Designing a minibinder for the repressor SmtB

The target is the HTH-type transcriptional repressor SmtB from Synergistota: MTENLSDPSCGAFPRQGEHQQAKADILKAVAHPIRLAIVEMLGEGERCACKICDAFSCDRTTVSKHLAVLKSFGVVEDRKEGLFVFYRLKMPCLLPFLACLERVVRKCPCPEVPGESDGE

The starting binder is: SLKEKVRKVAKETYEDLGVSEEIQKAADKFLDDFVDEAKEKGFDEELIEGSADFAVFWYVSIKTSS

Predicted structure:
């Protein structure tokens, strides 16, 4: 089942739209509060998986699933060192964009009610 | 200059996505501000240039989805 999406010529260099789709996929990979926090945390440097999990109140299985999503899209990578797994950011160019989003969010009216979507 | 490089990258996105001239004009202004603020925050120019590609894609996507 490798022939439909694994075509080497299809993945060589984008013609039109392929570049944009790859960007969309990466942005979707970071589009979650926990995943955003992980990316920003790793912007400060490599971290042990246990320390990443300790930063969140949800269980370790949930954090591990988020790390797997980020890894599968190439946003982070891991390495083993002895008994520990360390994660590092592979796409540091996401950091200025995320900082821009933080400024945008702080300028917008506070979404006191989640149903105050949008239009804008 | 960095703003010129960023604008050149943005034109590729405008062409690929068929972005209207009105939105291109707004996006160019957004990108000028983005570059200024990212430099003020201390990001190096290579990171800013790569990041601007995500920033312009995001910006035009939300502006064209009204």
């Amino acid at each position: 089942m490798t022939e439909n999406l694994s075509d080497p010529s299809c993945g060589a260099f984008p013609r039109q739209g392929e570049h944009q789709q790859a960007k969309a996929d990466i942005l979707k990979a970071v589009a979650h509060p926990i995943r955003l926090a992980i990316v920003e945390m790793l912007g400060e440097g490599e971290r042990c998986a246990c320390k990443i999990c300790d930063a969140f109140s949800c269980d370790r299985t949930t954090v591990s699933k988020h790390l797997a999503v980020l890894k599968s899209f190439g946003v982070v990578e891991d390495r083993k060192e002895g008994l520990f797994v360390f994660y590092r950011l592979k796409m540091p160019c996401l950091l200025p964009f995320l900082a821009c989003l933080e400024r945008v969010v702080r300028k917008c009216p506070c979404p006191e009610v989640p149903g105050e979507s949008d239009g804008e | 200059s960095l703003k010129e490089k960023v604008r050149k990258v943005a034109k590729e996105t405008y062409e690929d996505l068929g972005v209207s001239e009105e939105i291109q004009k707004a996006a160019d202004k957004f990108l000028d501000d983005f570059v200024d603020e990212a430099k003020e925050k201390g990001f190096d120019e290579e990171l800013i240039e790569g990041s601007a590609d995500f920033a312009v894609f995001w910006y035009v996507s939300i502006k064209t989805s009204s």

All structures and binding outcomes here are computational predictions, and none has been measured.

If we swap in F30Y/F34Q/F54L, does the binder's predicted hold on the target change? In its second helix, Phe30 touches the target's Cys100, and Phe34 covers Pro96, Phe97 and Cys100. Phe54, in its third helix, nestles among the target's Lys23, Ile26, Leu27, Cys93, Leu94 and Phe97.

Yes, it is predicted to lose much of its hold, and no reliable complex emerges. Putting polar groups against a greasy surface may be the trouble, though the three changes can't be judged separately.

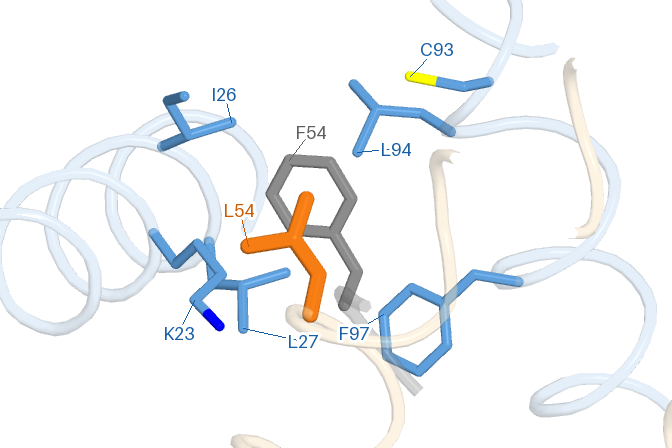
F54L overlaid on the starting pose near Ile26, Leu27 and Phe97, with the old side chain gray, the new one orange and target residues blue. These views use one predicted model apiece and draw its polar contacts as dashes; the description keeps to bonds found in a majority of the models.

Would T13I/D16E/E37A make the modelled binding worse or better? In the binder's first helix, Thr13 hydrogen-bonds to the target's Lys23 and Asp16 to its Gln20. Glu37, in the second helix, forms a salt bridge with the target's Arg103.

Much worse, with no dependable pose. Isoleucine and alanine cannot make those polar side-chain bonds, so the mutant plausibly loses anchors at both ends of the interface.

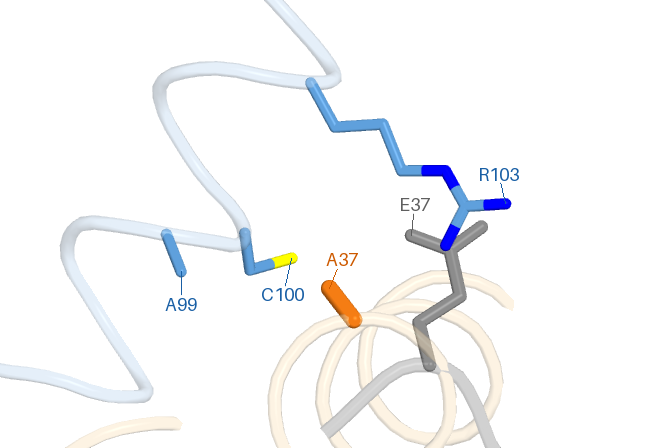
E37A beside the target's Ala99, Cys100 and Arg103.

Is T13I/F54I/W58F predicted to bind more tightly than the starting design? It alters the binder's Thr13 and Phe54 again, along with Trp58, which rests against the target's Phe97 and Leu101.

No, predicted binding is far weaker, and the binder's placement is uncertain. Two aromatic side chains shrink while a hydrogen-bonding group disappears, and any of these could be responsible.

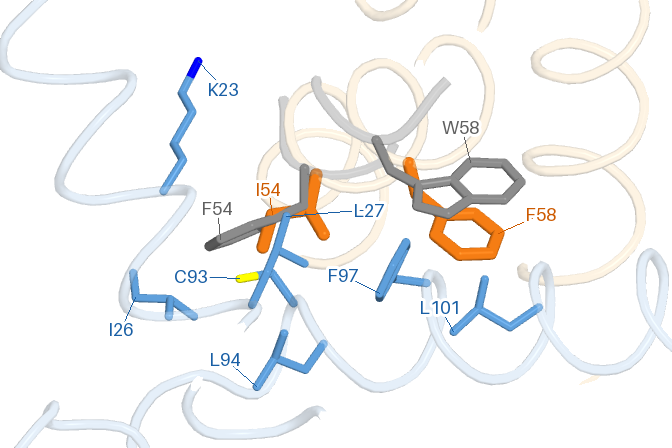
F54I/W58F among target residues including Leu27, Phe97 and Leu101.

With S51V alone, is the binder expected to hold on any differently? Its Ser51, in the third helix, lies against the target's Pro96 and hydrogen-bonds to the backbone of Cys93 and Phe97.

Yes, the predicted hold is far poorer, and the complex can't be modelled with confidence. Serine sits very close to the target's backbone, so the likely problem is that valine's branched side chain has no room.

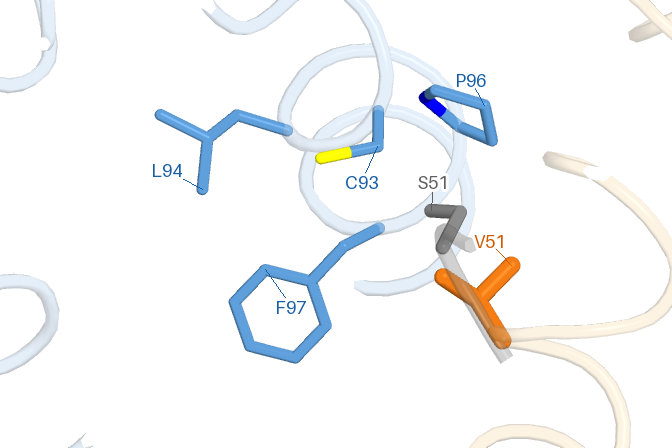
S51V next to the target's Cys93, Leu94, Pro96 and Phe97.

Hypothetically, would E49L hurt or help binding? The binder's Glu49 is also in the third helix but has no lasting contact with the target.

Neither, by the prediction, so the starting design remains the current lead. Leu49 doesn't engage the target either, and a greasier side chain presumably adds little without a surface to cover.

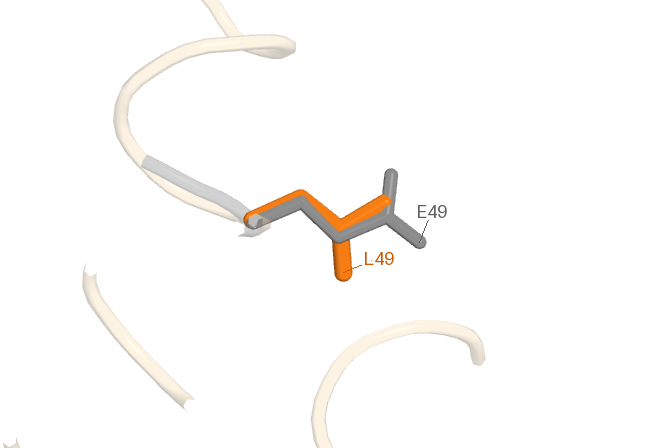
E49L, with no target residue close enough to draw.

Does E37Q/K41Y/F43L bind more tightly in the model? The binder's Glu37 pairs with the target's Arg103, and Lys41 touches the target's Ala99. Phe43, in the loop after the second helix, lies across the target's Leu95, Pro96 and Ala99.

No, computed binding is much weaker, with no trustworthy arrangement of the two proteins. The lost negative charge, the bulky tyrosine and the smaller loop residue are all possible causes.

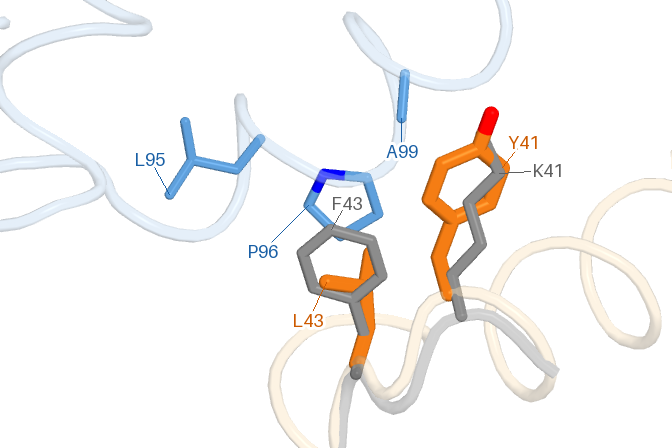
F43L/K41Y overlaid on the starting pose by the target's Leu95, Pro96 and Ala99.

If we try L47N/G50K/W58F, does the predicted grip change? Along the binder's third helix, Leu47 contacts the target's Pro92 and Cys93, Gly50 just grazes Cys93, and Trp58 meets Phe97 and Leu101.

Yes, it is predicted to loosen greatly. Asn47 and Phe58 keep their predecessors' partners and Lys50 presses against Cys93, but the binder's Ala55 loses touch with the target's Phe97. Perhaps the lysine or the smaller ring shifts the helix, although the contacts don't fully explain so large a drop.

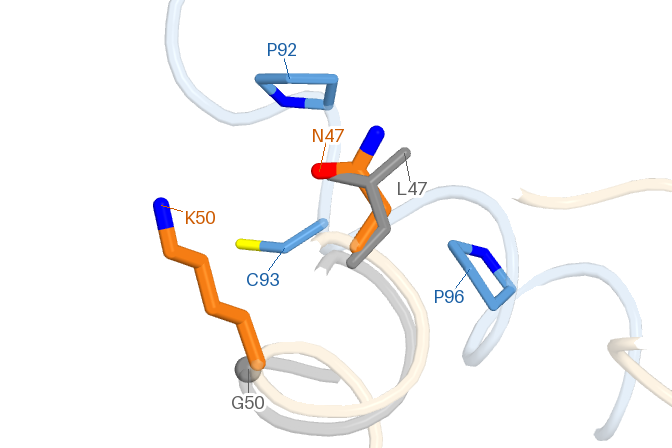
L47N/G50K beside the target's Pro92, Cys93 and Pro96.

Would F34L by itself be worse or better for predicted binding? The binder's Phe34 is the ring that spans the target's Pro96, Phe97 and Cys100.

Far worse, and no convincing pose is found. Leucine is hydrophobic too, so this patch seems to need the size or flat shape of the ring. That suggests F34Q alone might have been enough to undo the first mutant.

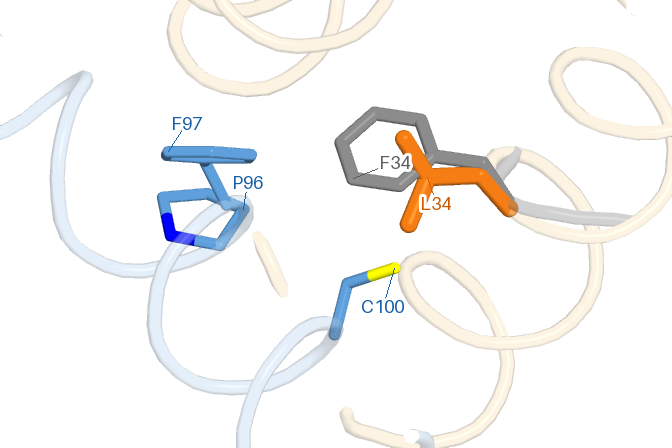
F34L overlaid on the starting pose against the target's Pro96, Phe97 and Cys100.

Is E37D/L47N/F54L expected to bind more tightly than the current lead? The binder's Glu37 bridges to the target's Arg103, Leu47 sits by Pro92 and Cys93, and Phe54 fills the hollow around Ile26, Leu27 and Phe97.

Yes, it is predicted to bind more tightly, and it becomes the current lead. Asp37 keeps the salt bridge and Asn47 keeps the same neighbors. Leu54 still reaches the target's Lys23, Ile26, Leu27 and Phe97 but lets go of Cys93 and Leu94. With no new partners, the contacts don't account for the gain, and no single change can take the credit. Still, L47N and F54L both appeared in poor mutants earlier, which shows how a tolerable change can be masked by its companions.

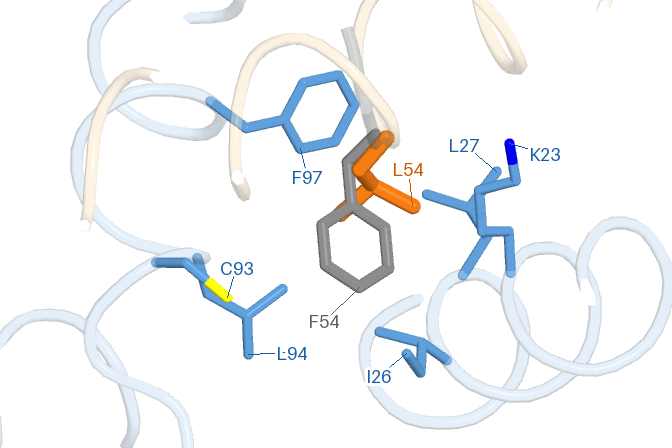
F54L amid the target's Lys23, Ile26, Leu27, Cys93, Leu94 and Phe97.

If we add E40A/K41E/D44S to this lead, does the modelled hold differ? The binder's Glu40, late in the second helix, and Asp44, in the following loop, have no persistent target partners. Its Lys41 now only brushes the target's Ala99.

Yes, it is predicted to hold on better, and all three changes carry forward. Glu41 joins Asp37 in forming a salt bridge with the target's Arg103, while Ala40 and Ser44 stay clear. Replacing a positive charge with a negative one near an arginine is the likeliest explanation, though that change isn't tested alone.

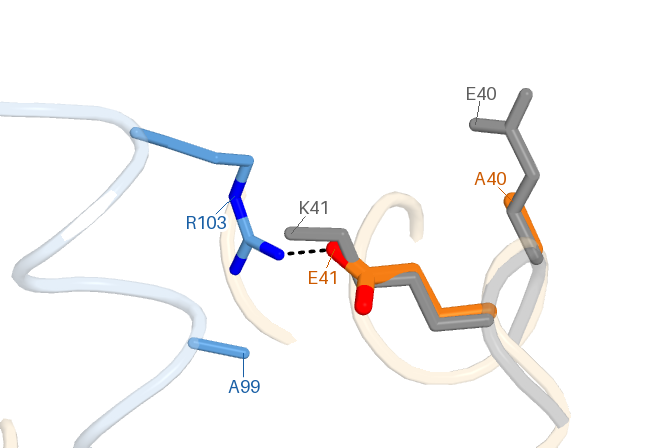
K41E/E40A near the target's Ala99 and Arg103.

Would E45D weaken or strengthen binding in the prediction? The binder's Glu45 begins the third helix and makes no regular contact with the target.

Neither, as the computed result is about the same, and the lead stays as it is. Asp45 keeps the charge and is likewise out of contact, so the target probably sees little difference.

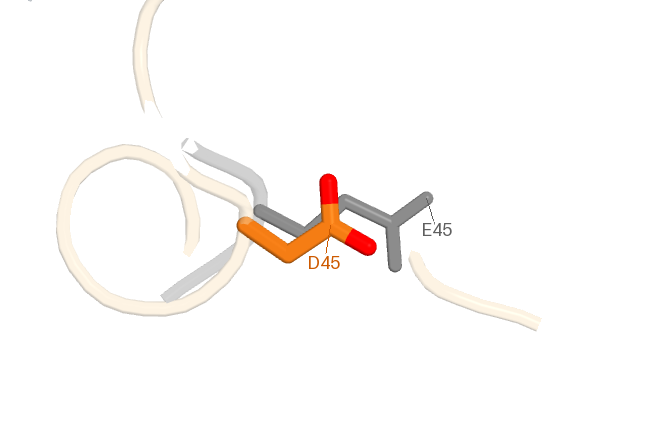
E45D, with no target residue within drawing range.

Should we expect D16N/I48A/F57V to bind more tightly than the current lead? The binder's Asp16 hydrogen-bonds to the target's Gln20, and Ile48 lightly touches Pro96. Its Phe57 lies along the target helix bearing Gln20, Lys23, Ala24 and Leu27.

No, predicted binding is far weaker, and the pose becomes unreliable. Valine is probably too short to cover what Phe57 does, but the other two changes may contribute.

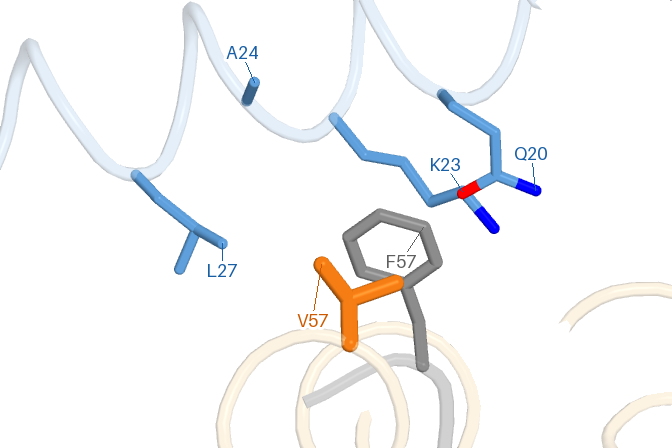
F57V facing the target's Gln20, Lys23, Ala24 and Leu27.

Does swapping in E41W alter the predicted hold? The binder's Glu41 is the newer partner of the target's Arg103.

Yes, most of the predicted hold is lost, leaving no credible complex. Tryptophan removes the salt bridge, but earlier leads managed with lysine here, so its bulk probably matters too. Tyrosine at this position was also part of a poor mutant.

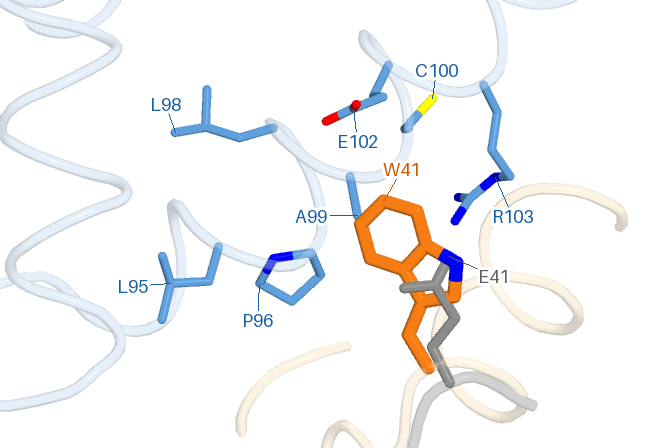
E41W overlaid on the lead's pose near target residues including Ala99, Glu102 and Arg103.

Hypothetically, would N47I/G50F/W58V make binding worse or better? The binder's Asn47 adjoins the target's Pro92 and Cys93, Gly50 skims Cys93, and Trp58 leans on Phe97 and Leu101.

Much worse in the model, which can't place the binder reliably. Phenylalanine may crowd the spot where glycine approaches the target, while valine may leave a gap where the tryptophan was. Their effects can't be untangled here.

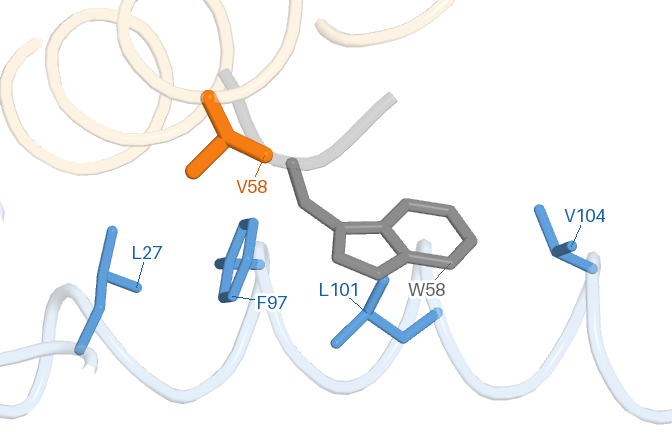
W58V near the target's Leu27, Phe97, Leu101 and Val104.

Is F43Y/I48L/F57I computed to bind more tightly than the current lead? The binder's Phe43 covers the target's Leu95, Pro96 and Ala99, Ile48 is just within reach of Pro96, and Phe57 stretches from Gln20 to Leu27.

No, predicted binding is much weaker, again without a well-defined pose. Every change keeps a largely hydrophobic side chain, so exact shape seems to matter, or else tyrosine's hydroxyl is unwelcome.

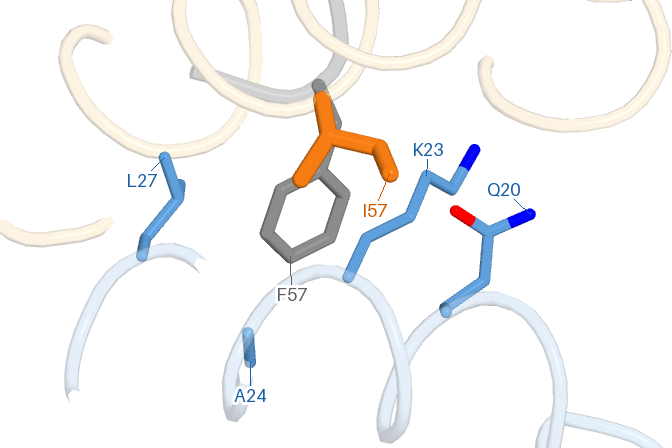
F57I overlaid on the lead's pose alongside the target's Gln20, Lys23, Ala24 and Leu27.

If we swap in S51G, is the binder predicted to hold on any differently? Its Ser51 still touches the target's Pro96 and hydrogen-bonds to the backbone of Cys93 and Phe97.

Yes, the predicted hold improves, and this mutant takes the lead. Gly51 gives up those hydrogen bonds and makes only faint contact with Cys93 and Phe97. Meanwhile, the binder's Asn47 gains the target's Pro96, and Leu54 trades Leu27 and Phe97 for Leu94. Together with the valine result, this suggests that space matters more here than hydrogen bonding, with glycine letting the helix settle into a better fit.

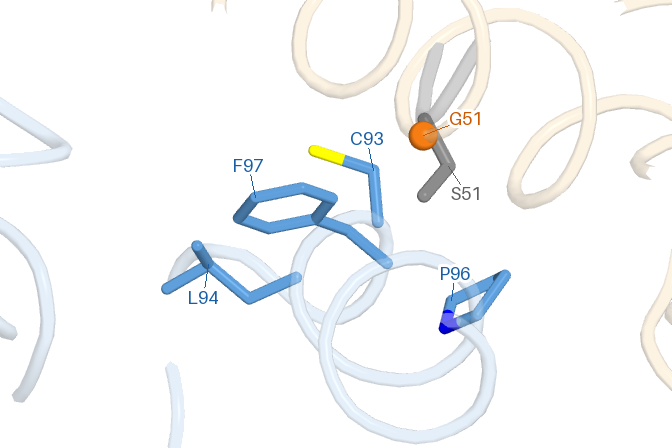
S51G against the target's Cys93, Leu94, Pro96 and Phe97.

The best design overall carries E37D/E40A/K41E/D44S/L47N/S51G/F54L. It is predicted to bind far better than the start, with a confidently modelled interface: SLKEKVRKVAKETYEDLGVSEEIQKAADKFLDDFVDDAKAEGFSEENIEGGADLAVFWYVSIKTSS

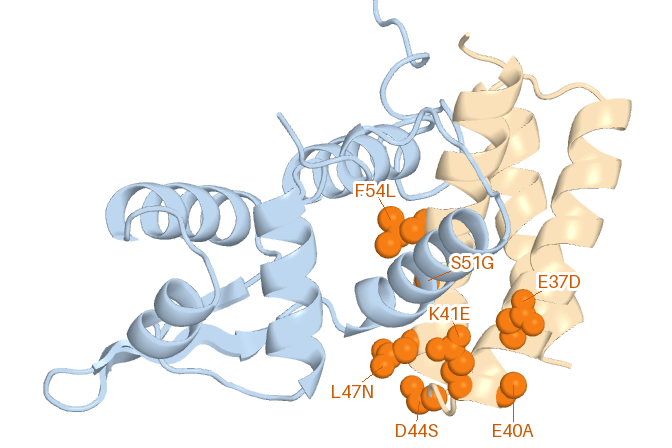
The whole final complex, with the target pale blue, the binder pale orange and side chains that differ from the start as orange spheres.

So what does SmtB want from a binder? The predictions favor broad aromatic side chains over its hydrophobic helical surface. The clearest case is the binder's Phe34, against the target's Pro96, Phe97 and Cys100. Phe30, Phe43, Phe57 and Trp58 also look worth keeping, though they were only changed in combination. Leucine is enough at binder position 54, and asparagine is accepted at 47.

At the edges, the predictions favor acidic residues at binder positions 37 and 41, facing the target's Arg103. On the other side, the best design keeps Thr13 and Asp16 hydrogen-bonded to the target's Gln20, and Asp53 paired with its Lys23. Where the third helix passes the target's Cys93 and Phe97, small is favored, with glycine at 51 and probably at 50.

The models argue against adding bulk at those tight spots, placing a large ring at 41, or trimming the aromatic side chains other than Phe54. The changes tried at binder positions 45 and 49, away from the target, make little predicted difference.